# Fitting a minibinder to a globin surface

The surface this binder covers is mostly helical, with arginines and other polar side chains set among nonpolar ones. It belongs to a globin domain-containing protein from Rhabditomorpha, and the sequence may represent just one domain. All structures and binding outcomes here are computed predictions, with no measurements behind them.

Target: MEDLHLTSEEKDMIKRSWKVLQKNLNQTAICIFEMIFTQSPDAKQLFPFMRISQSTKSREMEFHALRFMQVLESVVKFLNDPTMLNPLCDNLGRIHGRLSETRGFRTHHWSVFVECTLFHLRRVLAKENEFSELQLLDQTILCWRSILLALIERMKKFDEAPIVLLRAFSTH

Starting binder, 82 residues: MNLEKMSPKEVKKYFNAAQDFLLDRVDDYYKEHKDEEPLDLMDKIQYAFFDFLAGGGTEEGKKKLLEAIDEEEIEKLIKKVA

Backbone model:
Amino acid sequence: MEDLHLTSEEKDMIKRSWKVLQKNLNQTAICIFEMIFTQSPDAKQLFPFMRISQSTKSREMEFHALRFMQVLESVVKFLNDPTMLNPLCDNLGRIHGRLSETRGFRTHHWSVFVECTLFHLRRVLAKENEFSELQLLDQTILCWRSILLALIERMKKFDEAPIVLLRAFSTH
Amino acid sequence: MNLEKMSPKEVKKYFNAAQDFLLDRVDDYYKEHKDEEPLDLMDKIQYAFFDFLAGGGTEEGKKKLLEAIDEEEIEKLIKKVA
């Protein structure tokens, strides 16, 4: 997270946008993962419960999607000292590294994840009058992109044992 | 081990090591012991530790983590899958 450098104005954009995003966290997270599975169907193998239920609205998917949004919430909480999240990113990186050995997680999954996340963040923000101006919306999304890239860069440090968000046994 | 007397940093180090050890071994254990149910404790450890780290690893977060996860249960699982 040392590479994340936001100005005071950019931090304000993130905080204001988070107030909009937090109203519908579960639904936004579910939409993100549904899009990931549509764009990269091989990502479904990373989640054993997807092979059984085929439903992105299962309790396990909803819980997993919420955990991702909690990472973003923590970034907003620690915008003034984002290195406070290094231990969280390292933990997630280690978990993902073990699942890559067992579930086939690949580097393109990070890119698909970023693109799908930013698409749905933009979609939700664009509905609010505060973010209806394209220039403000674009600047805000670029700030979120910087956040996502910093998170991923930190988690990739453990890609010598590459990675998935869920362990095999936790997905029953 | 007395996790309550340890600093948040020391508790983080313990849980990192415990989680890494268990992640390497739990799947193999249950492949060889198919008559046993998979342990919910591993999920509880991951979720509680996630919450602690996501909160910044504070003293308050440490208190909640140690209320959620019994050290004795962790040590039993470690011995079981060793």

Initially, the binder's helix 1 reaches target Asn91, Arg94 and Arg98. Helix 2 lies against a stretch that includes target Arg67, Gln70, Val71, Ser74, Pro87 and Leu88. Each round mutates the template, meaning the best design so far. Residues are the binder's unless marked as the target's.

## Round 1: Glutamate in place of Lys13 and Gln19

Problem: How does a more acidic helix 1 fare?

Solution: It outperforms the start in silico and becomes the template. Position 13 has no lasting target contact either way, and Glu19 keeps glutamine's hydrogen bond to target Asn91. Added negative charge may suit the arginine-rich surface.

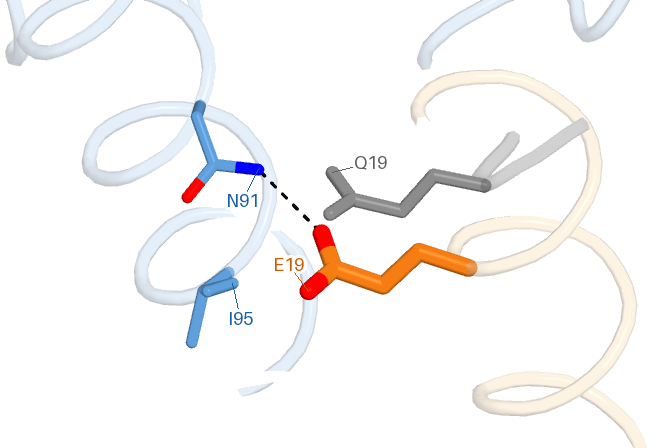
Glutamate in place of Gln19 (old side chain gray, new orange), with target Asn91 and Ile95 in blue. These views use one predicted model apiece and draw its polar contacts as dashes; the discussion ignores those that don't recur across predictions.

## Round 2: Threonine in place of Ala18, glycine of Glu19, tryptophan of Phe21, glutamine of Asp27

Problem: What follows from these helix 1 mutations?

Solution: The variant is a far poorer predicted binder, with no reliable placement. Only Glu19 has a steady contact to lose, with target Asn91. Glycine removes that side chain and may loosen the helix.

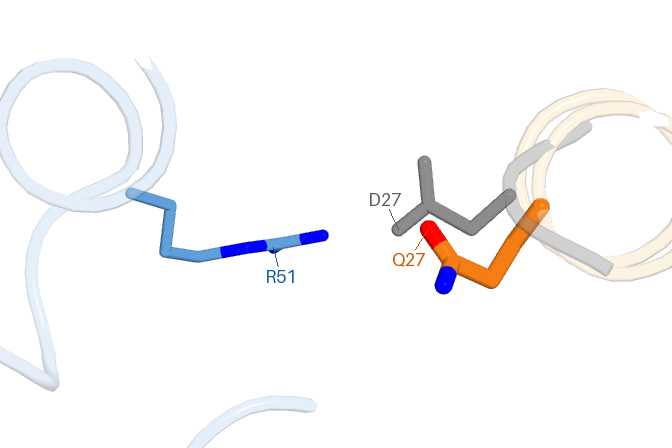
Glutamine in place of Asp27, overlaid on the earlier pose, with target Arg51.

## Round 3: Leucine in place of Ala17 and Arg25, tryptophan of Phe49, isoleucine of Leu53

Problem: How do these nonpolar replacements compare?

Solution: They are far inferior by the score, and the pose is uncertain. In the template, Leu53 rests against target Pro87, Leu88 and Asn91, while Phe49 grazes that asparagine. Different shapes may fit poorly here.

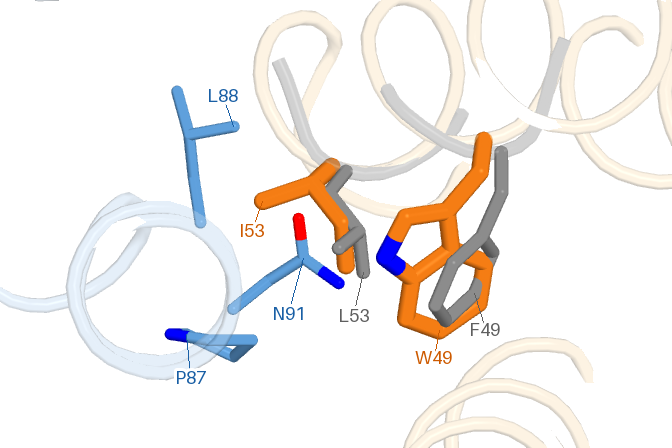
Isoleucine in place of Leu53 and tryptophan of Phe49, overlaid on the earlier pose, with target Pro87, Leu88 and Asn91.

## Round 4: Glutamate in place of Lys9, phenylalanine of Tyr14

Problem: What do a charge reversal and a deleted hydroxyl do?

Solution: Predicted binding is about level, so the template stays. Neither helix 1 position engages the target consistently, before or after.

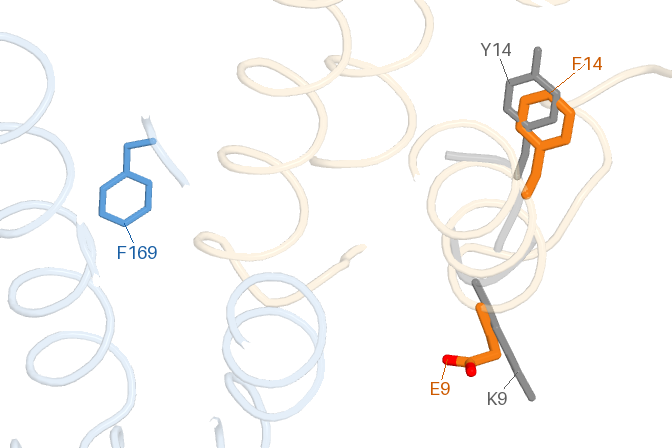
Phenylalanine in place of Tyr14 and glutamate of Lys9, with target Phe169.

## Round 5: Tryptophan in place of Tyr47, leucine of Gly56

Problem: How does extra bulk in helix 2 and the following loop fare?

Solution: It is expected to reduce affinity sharply, and no dependable pose emerges. The template's Tyr47 lies against target Phe63 and Arg67, and Gly56 skims target Phe78 and Met84. Either replacement could fit badly.

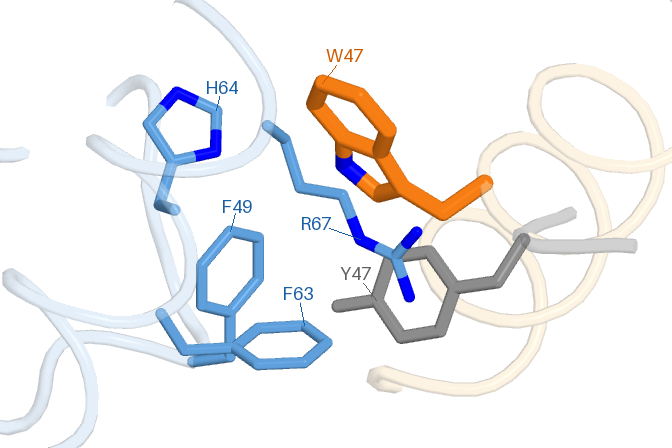
Tryptophan in place of Tyr47, with target Phe49, Phe63, His64 and Arg67.

## Round 6: Leucine in place of Tyr14 and Arg25, proline of Asp20

Problem: How does helix 1 respond?

Solution: The variant underperforms badly in silico. Asp20's salt bridges to target Arg94 and Arg98 vanish, along with its backbone hydrogen bond and packing at the latter. Proline is uncharged and disrupts helices, making it the likeliest cause. Positions 14 and 25 remain out of steady contact.

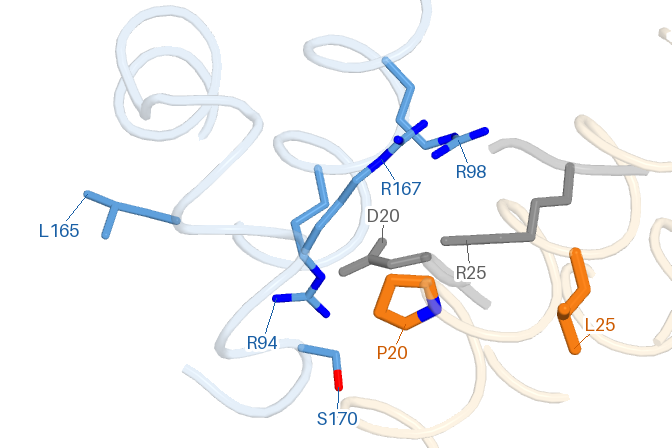
Proline in place of Asp20 and leucine of Arg25, with target Arg94, Arg98, Leu165, Arg167 and Ser170.

## Round 7: Glutamate in place of Lys9, aspartate of Asn16, lysine of Asp51

Problem: What does redistributing charge do?

Solution: It is expected to enhance affinity, and this becomes the template. Position 16 exchanges a hydrogen bond to target Arg94 for a salt bridge, while Asp20 loses its bridge to that arginine. Position 51 stops brushing target Gln70, which Tyr47 now hydrogen-bonds, and Phe50 leaves target Leu92. Glu9 makes no steady contact. No mutation can be credited alone.

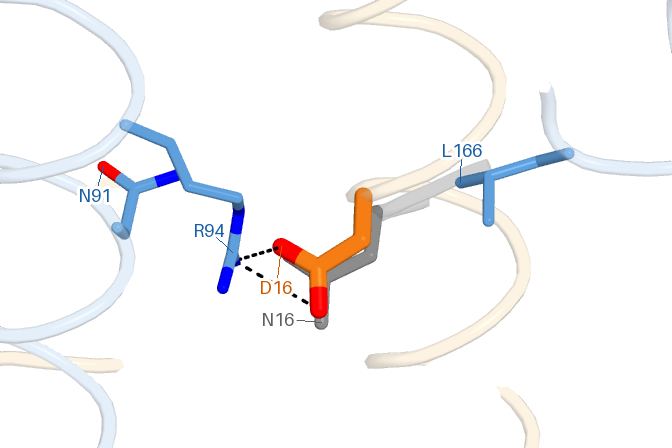
Aspartate in place of Asn16, with target Asn91, Arg94 and Leu166.

## Round 8: Glutamine in place of Tyr14, leucine of Phe21 and Gln46, proline of Leu23

Problem: How do these changes across both helices compare?

Solution: The design is far inferior by the score and cannot be placed with confidence. Proline may bend helix 1 just where Leu23 meets target Arg98. Gln46 only grazes target Ile95 in the template.

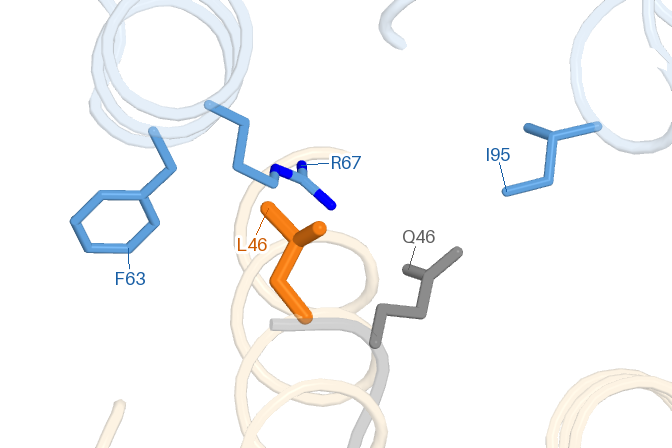
Leucine in place of Gln46, overlaid on the earlier pose, with target Phe63, Arg67 and Ile95.

## Round 9: Phenylalanine in place of Tyr14, asparagine of Asp16, methionine of Gly57

Problem: What happens when helix 1 and the loop change together?

Solution: The result is a much poorer predicted binder, its pose unresolved. Asparagine cannot keep the salt bridge to target Arg94, but earlier templates manage without it, and neither Tyr14 nor Gly57 has a steady contact. The contacts leave so large a drop unexplained.

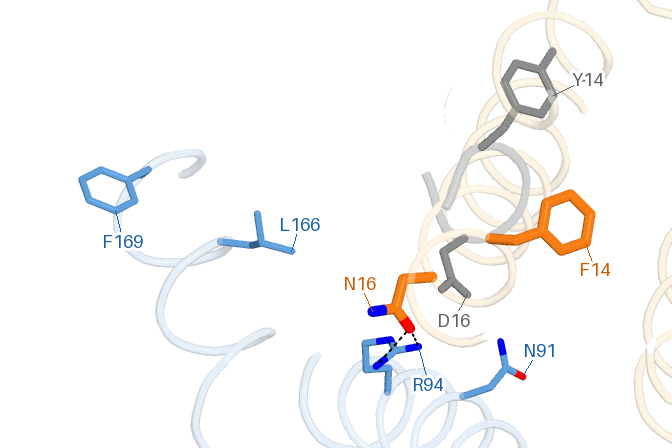
Asparagine in place of Asp16 and phenylalanine of Tyr14, with target Asn91, Arg94, Leu166 and Phe169.

## Round 10: Glycine in place of Asp20, leucine of Gln46

Problem: What does replacing these polar side chains do?

Solution: It is expected to reduce affinity greatly, leaving no trustworthy pose. Glycine cannot reproduce Asp20's salt bridge to target Arg98. However, Leu46 also appears in round 8, so it may share responsibility.

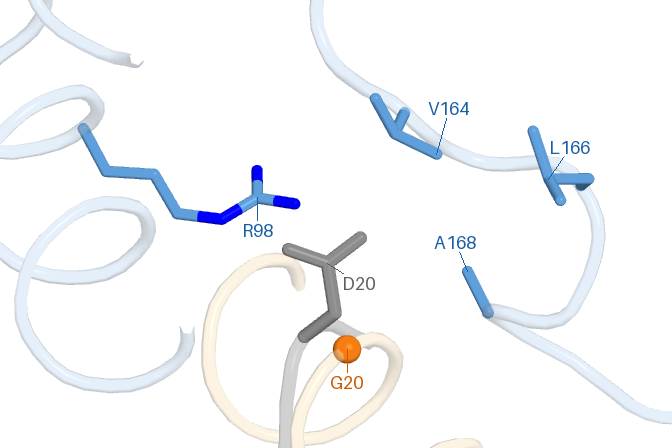
Glycine in place of Asp20, with target Arg98, Val164, Leu166 and Ala168.

## Round 11: Phenylalanine in place of Tyr14, glutamate of Ala17, tyrosine of Phe21, lysine of Tyr47

Problem: How does this mix of rings and charges fare?

Solution: It underperforms the template in silico. Tyr47 lies against target Arg67 and Gln70 and hydrogen-bonds the latter, whereas lysine merely brushes the arginine, whose charge may repel it. The binder shifts, and Glu17 grazes target Arg167.

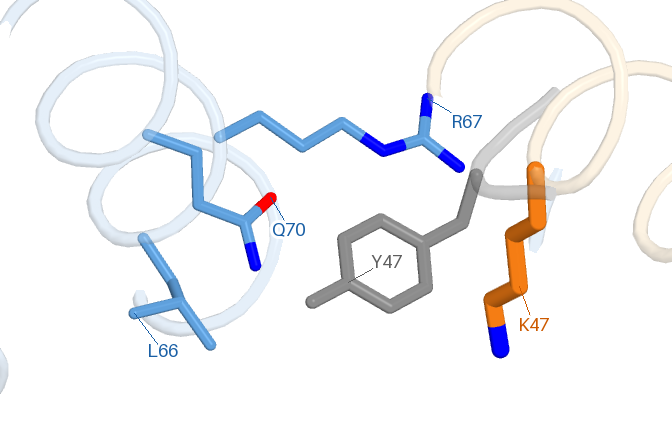
Lysine in place of Tyr47, with target Leu66, Arg67 and Gln70.

## Round 12: Isoleucine in place of Leu23, asparagine of Tyr47

Problem: What do a leucine isomer and a small amide do?

Solution: They give a poorer predicted binder. The pose moves, position 23 retains only faint contact with target Arg98, and position 47 loses target Gln70 while scarcely reaching target Arg67. Neutral asparagine falls short as lysine does, suggesting that tyrosine's shape matters.

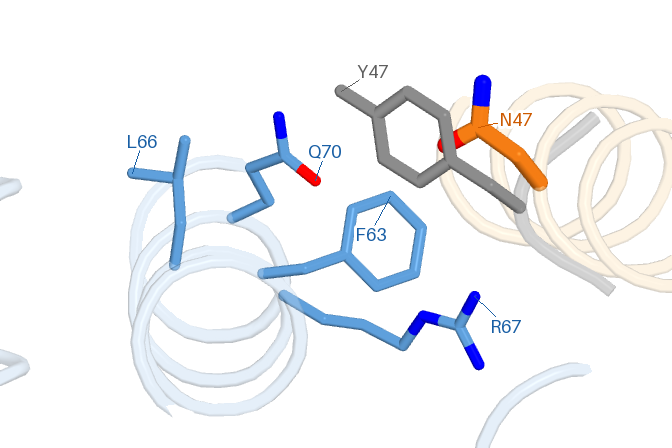
Asparagine in place of Tyr47, with target Phe63, Leu66, Arg67 and Gln70.

## Round 13: Asparagine in place of Asp16, alanine of Pro38, leucine of Phe49, methionine of Gly57

Problem: How do mutations spanning both helices and the loop compare?

Solution: The variant is superior by the score and becomes the template. In a shifted pose, Asn16 hydrogen-bonds target Asn91 and Arg94 instead of forming a salt bridge, and Met57 gains a nonpolar contact with target Pro87. Position 38 loses its packing on target Phe49, while binder Leu49 still only grazes target Asn91. Asn16 and Met57 also occur in round 9, so their value apparently depends on the accompanying mutations.

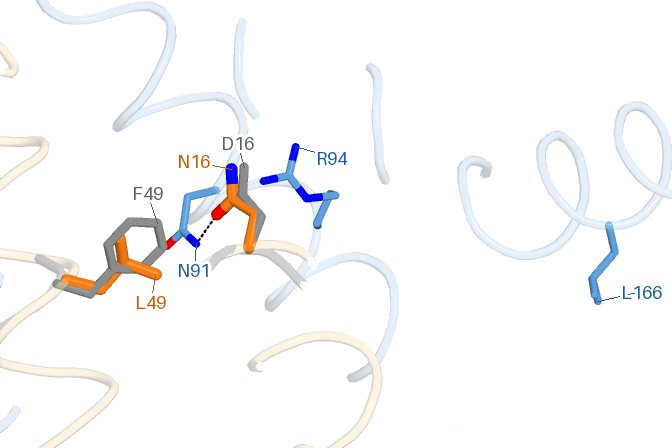
Asparagine in place of Asp16 and leucine of Phe49, with target Asn91, Arg94 and Leu166.

## Round 14: Glycine in place of Asp20, lysine of Leu39, alanine of Asp43, phenylalanine of Ala54

Problem: What follows from removing acids and adding a ring?

Solution: The design underperforms severely in silico, with no convincing placement. Asp20's pairing with target Arg98 is again impossible. Phenylalanine may also crowd the spot where Ala54's backbone hydrogen-bonds target Ser74.

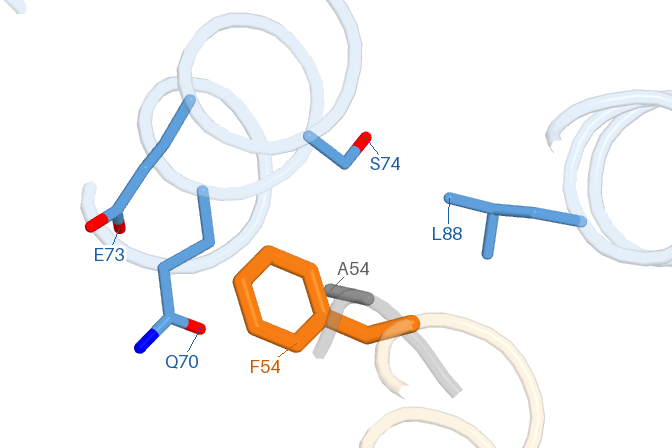
Phenylalanine in place of Ala54, with target Gln70, Glu73, Ser74 and Leu88.

## Round 15: Glutamate in place of Asp20, asparagine of Leu49, leucine of Ala54, alanine of Gly55

Problem: How does a longer acid fare alongside helix 2 changes?

Solution: The combination is a far poorer predicted binder. Glu20 keeps the charge but only skims target Arg94 and Arg98. Leu54 retains the backbone bond to target Ser74 and adds packing on target Gln70 and Val71, yet the binder shifts and Asn16 loses its bond to target Arg94. Extra packing may come at the expense of polar geometry.

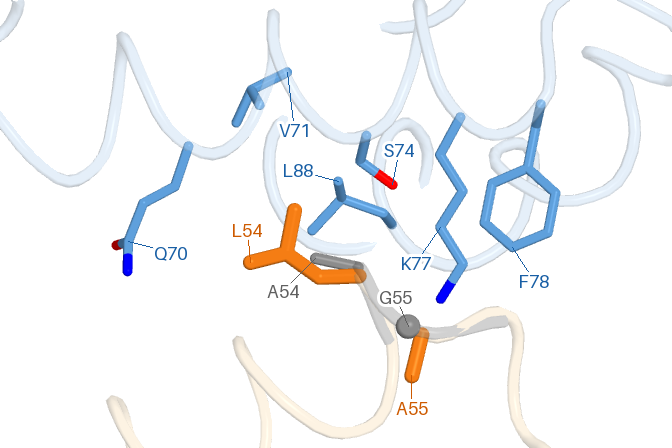
Leucine in place of Ala54 and alanine of Gly55, with target Gln70, Val71, Ser74, Lys77, Phe78 and Leu88.

## Round 16: Alanine in place of Tyr47, methionine of Leu53, tyrosine of Gly55

Problem: What does moving a tyrosine along helix 2 do?

Solution: Together, these mutations are expected to reduce affinity steeply. Tyr55 gains a hydrogen bond to target Glu73 in an altered pose. That seemingly cannot offset Ala47 losing target Gln70 and most contact with target Arg67, or Met53 leaving target Pro87.

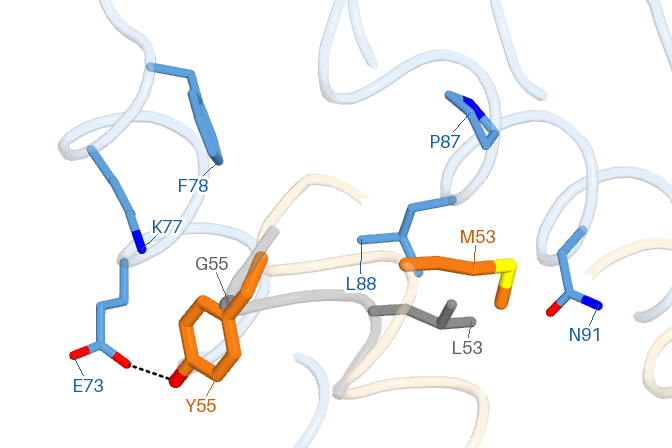
Methionine in place of Leu53 and tyrosine of Gly55, with target Glu73, Lys77, Phe78, Pro87, Leu88 and Asn91.

## Round 17: Serine in place of Asn16, glutamate of Asp27, leucine of Met42, tyrosine of Leu53

Problem: How do these changes of size compare?

Solution: They are markedly inferior by the score. Glu27 gains a salt bridge to target Arg103, Leu39 meets target Phe49, and Tyr53 keeps leucine's partners. Serine, however, loses the hydrogen bonds to target Asn91 and Arg94, perhaps because it is too short.

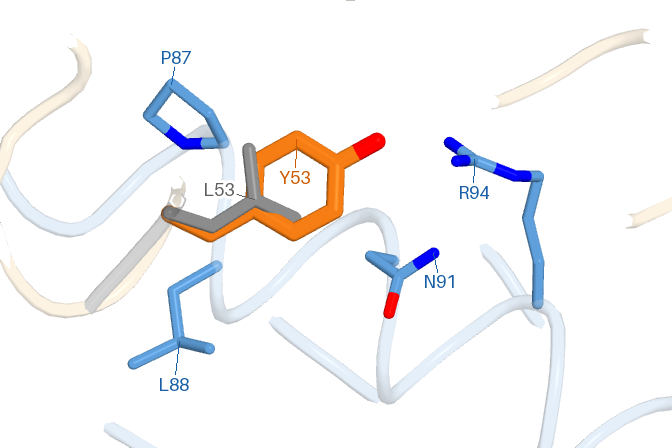
Tyrosine in place of Leu53, with target Pro87, Leu88, Asn91 and Arg94.

## Round 18: Methionine in place of Leu23, arginine of Phe50, valine of Ala54

Problem: What happens when these interface residues change together?

Solution: The variant underperforms by a wide margin in silico. Phe50 nestles among target Arg67, Gln70, Val71 and Leu88, while arginine instead hydrogen-bonds target Asn91 and touches target Leu92. Charge probably suits this partly nonpolar patch poorly. As the binder shifts, Met23 trades target Arg98 for Ile95, Val54 packs against target Ser74 and Leu88, and Tyr47 leaves target Arg67.

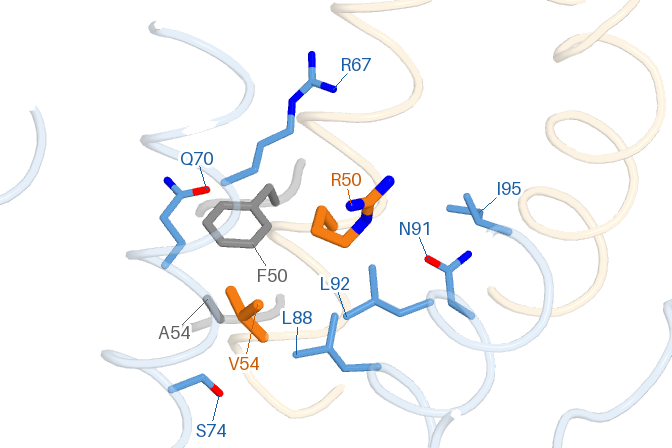
Arginine in place of Phe50 and valine of Ala54, with target Arg67, Gln70, Ser74, Leu88, Asn91, Leu92 and Ile95.

## The resulting design

The round 13 template is the best overall, a far better predicted binder than the start, with a confidently modelled interface. It carries Glu9, Glu13, Glu19, Ala38, Leu49, Lys51 and Met57, with position 16 back to asparagine.

Final binder: MNLEKMSPEEVKEYFNAAEDFLLDRVDDYYKEHKDEEALDLMDKIQYALFKFLAGGMTEEGKKKLLEAIDEEEIEKLIKKVA

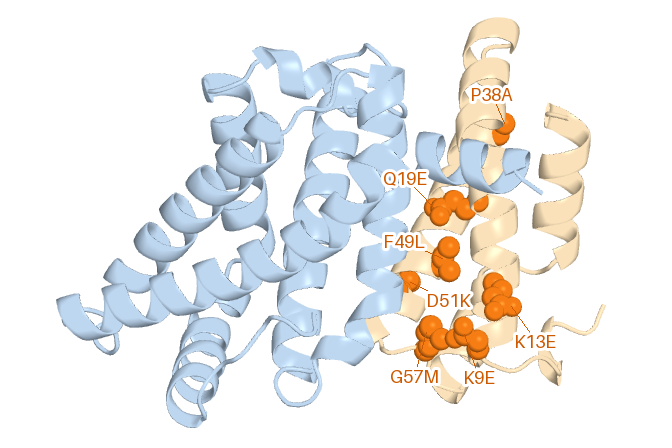
The final complex, target pale blue and binder pale orange, with side chains that differ from the start as orange spheres.

## What this target wants

Every round combines mutations, so preferences at single positions are inferences. On helix 1, the predictions favor polar partners for target Asn91 and Arg94, supplied by Asn16 and Glu19, with aspartate also workable at 16. They favor aspartates at 20 and 24 pairing with target Arg98, and Leu23 lying against it. Lys31 sits near target Arg103, a possible repulsion left untested.

On helix 2, they favor Tyr47 for target Arg67 and Gln70, Phe50 reaching target Val71 and Leu88, and Leu53 against target Pro87, Leu88 and Asn91. Small Ala54 suits the close backbone approach to target Ser74, and the loop's Met57 adds packing on target Pro87.

They disfavor proline or glycine at helix 1's contact positions, replacing Asp20, Tyr47 or Leu53, charge at 50 and bulk at 54. New contacts that displace these established ones generally accompany poorer predicted binding.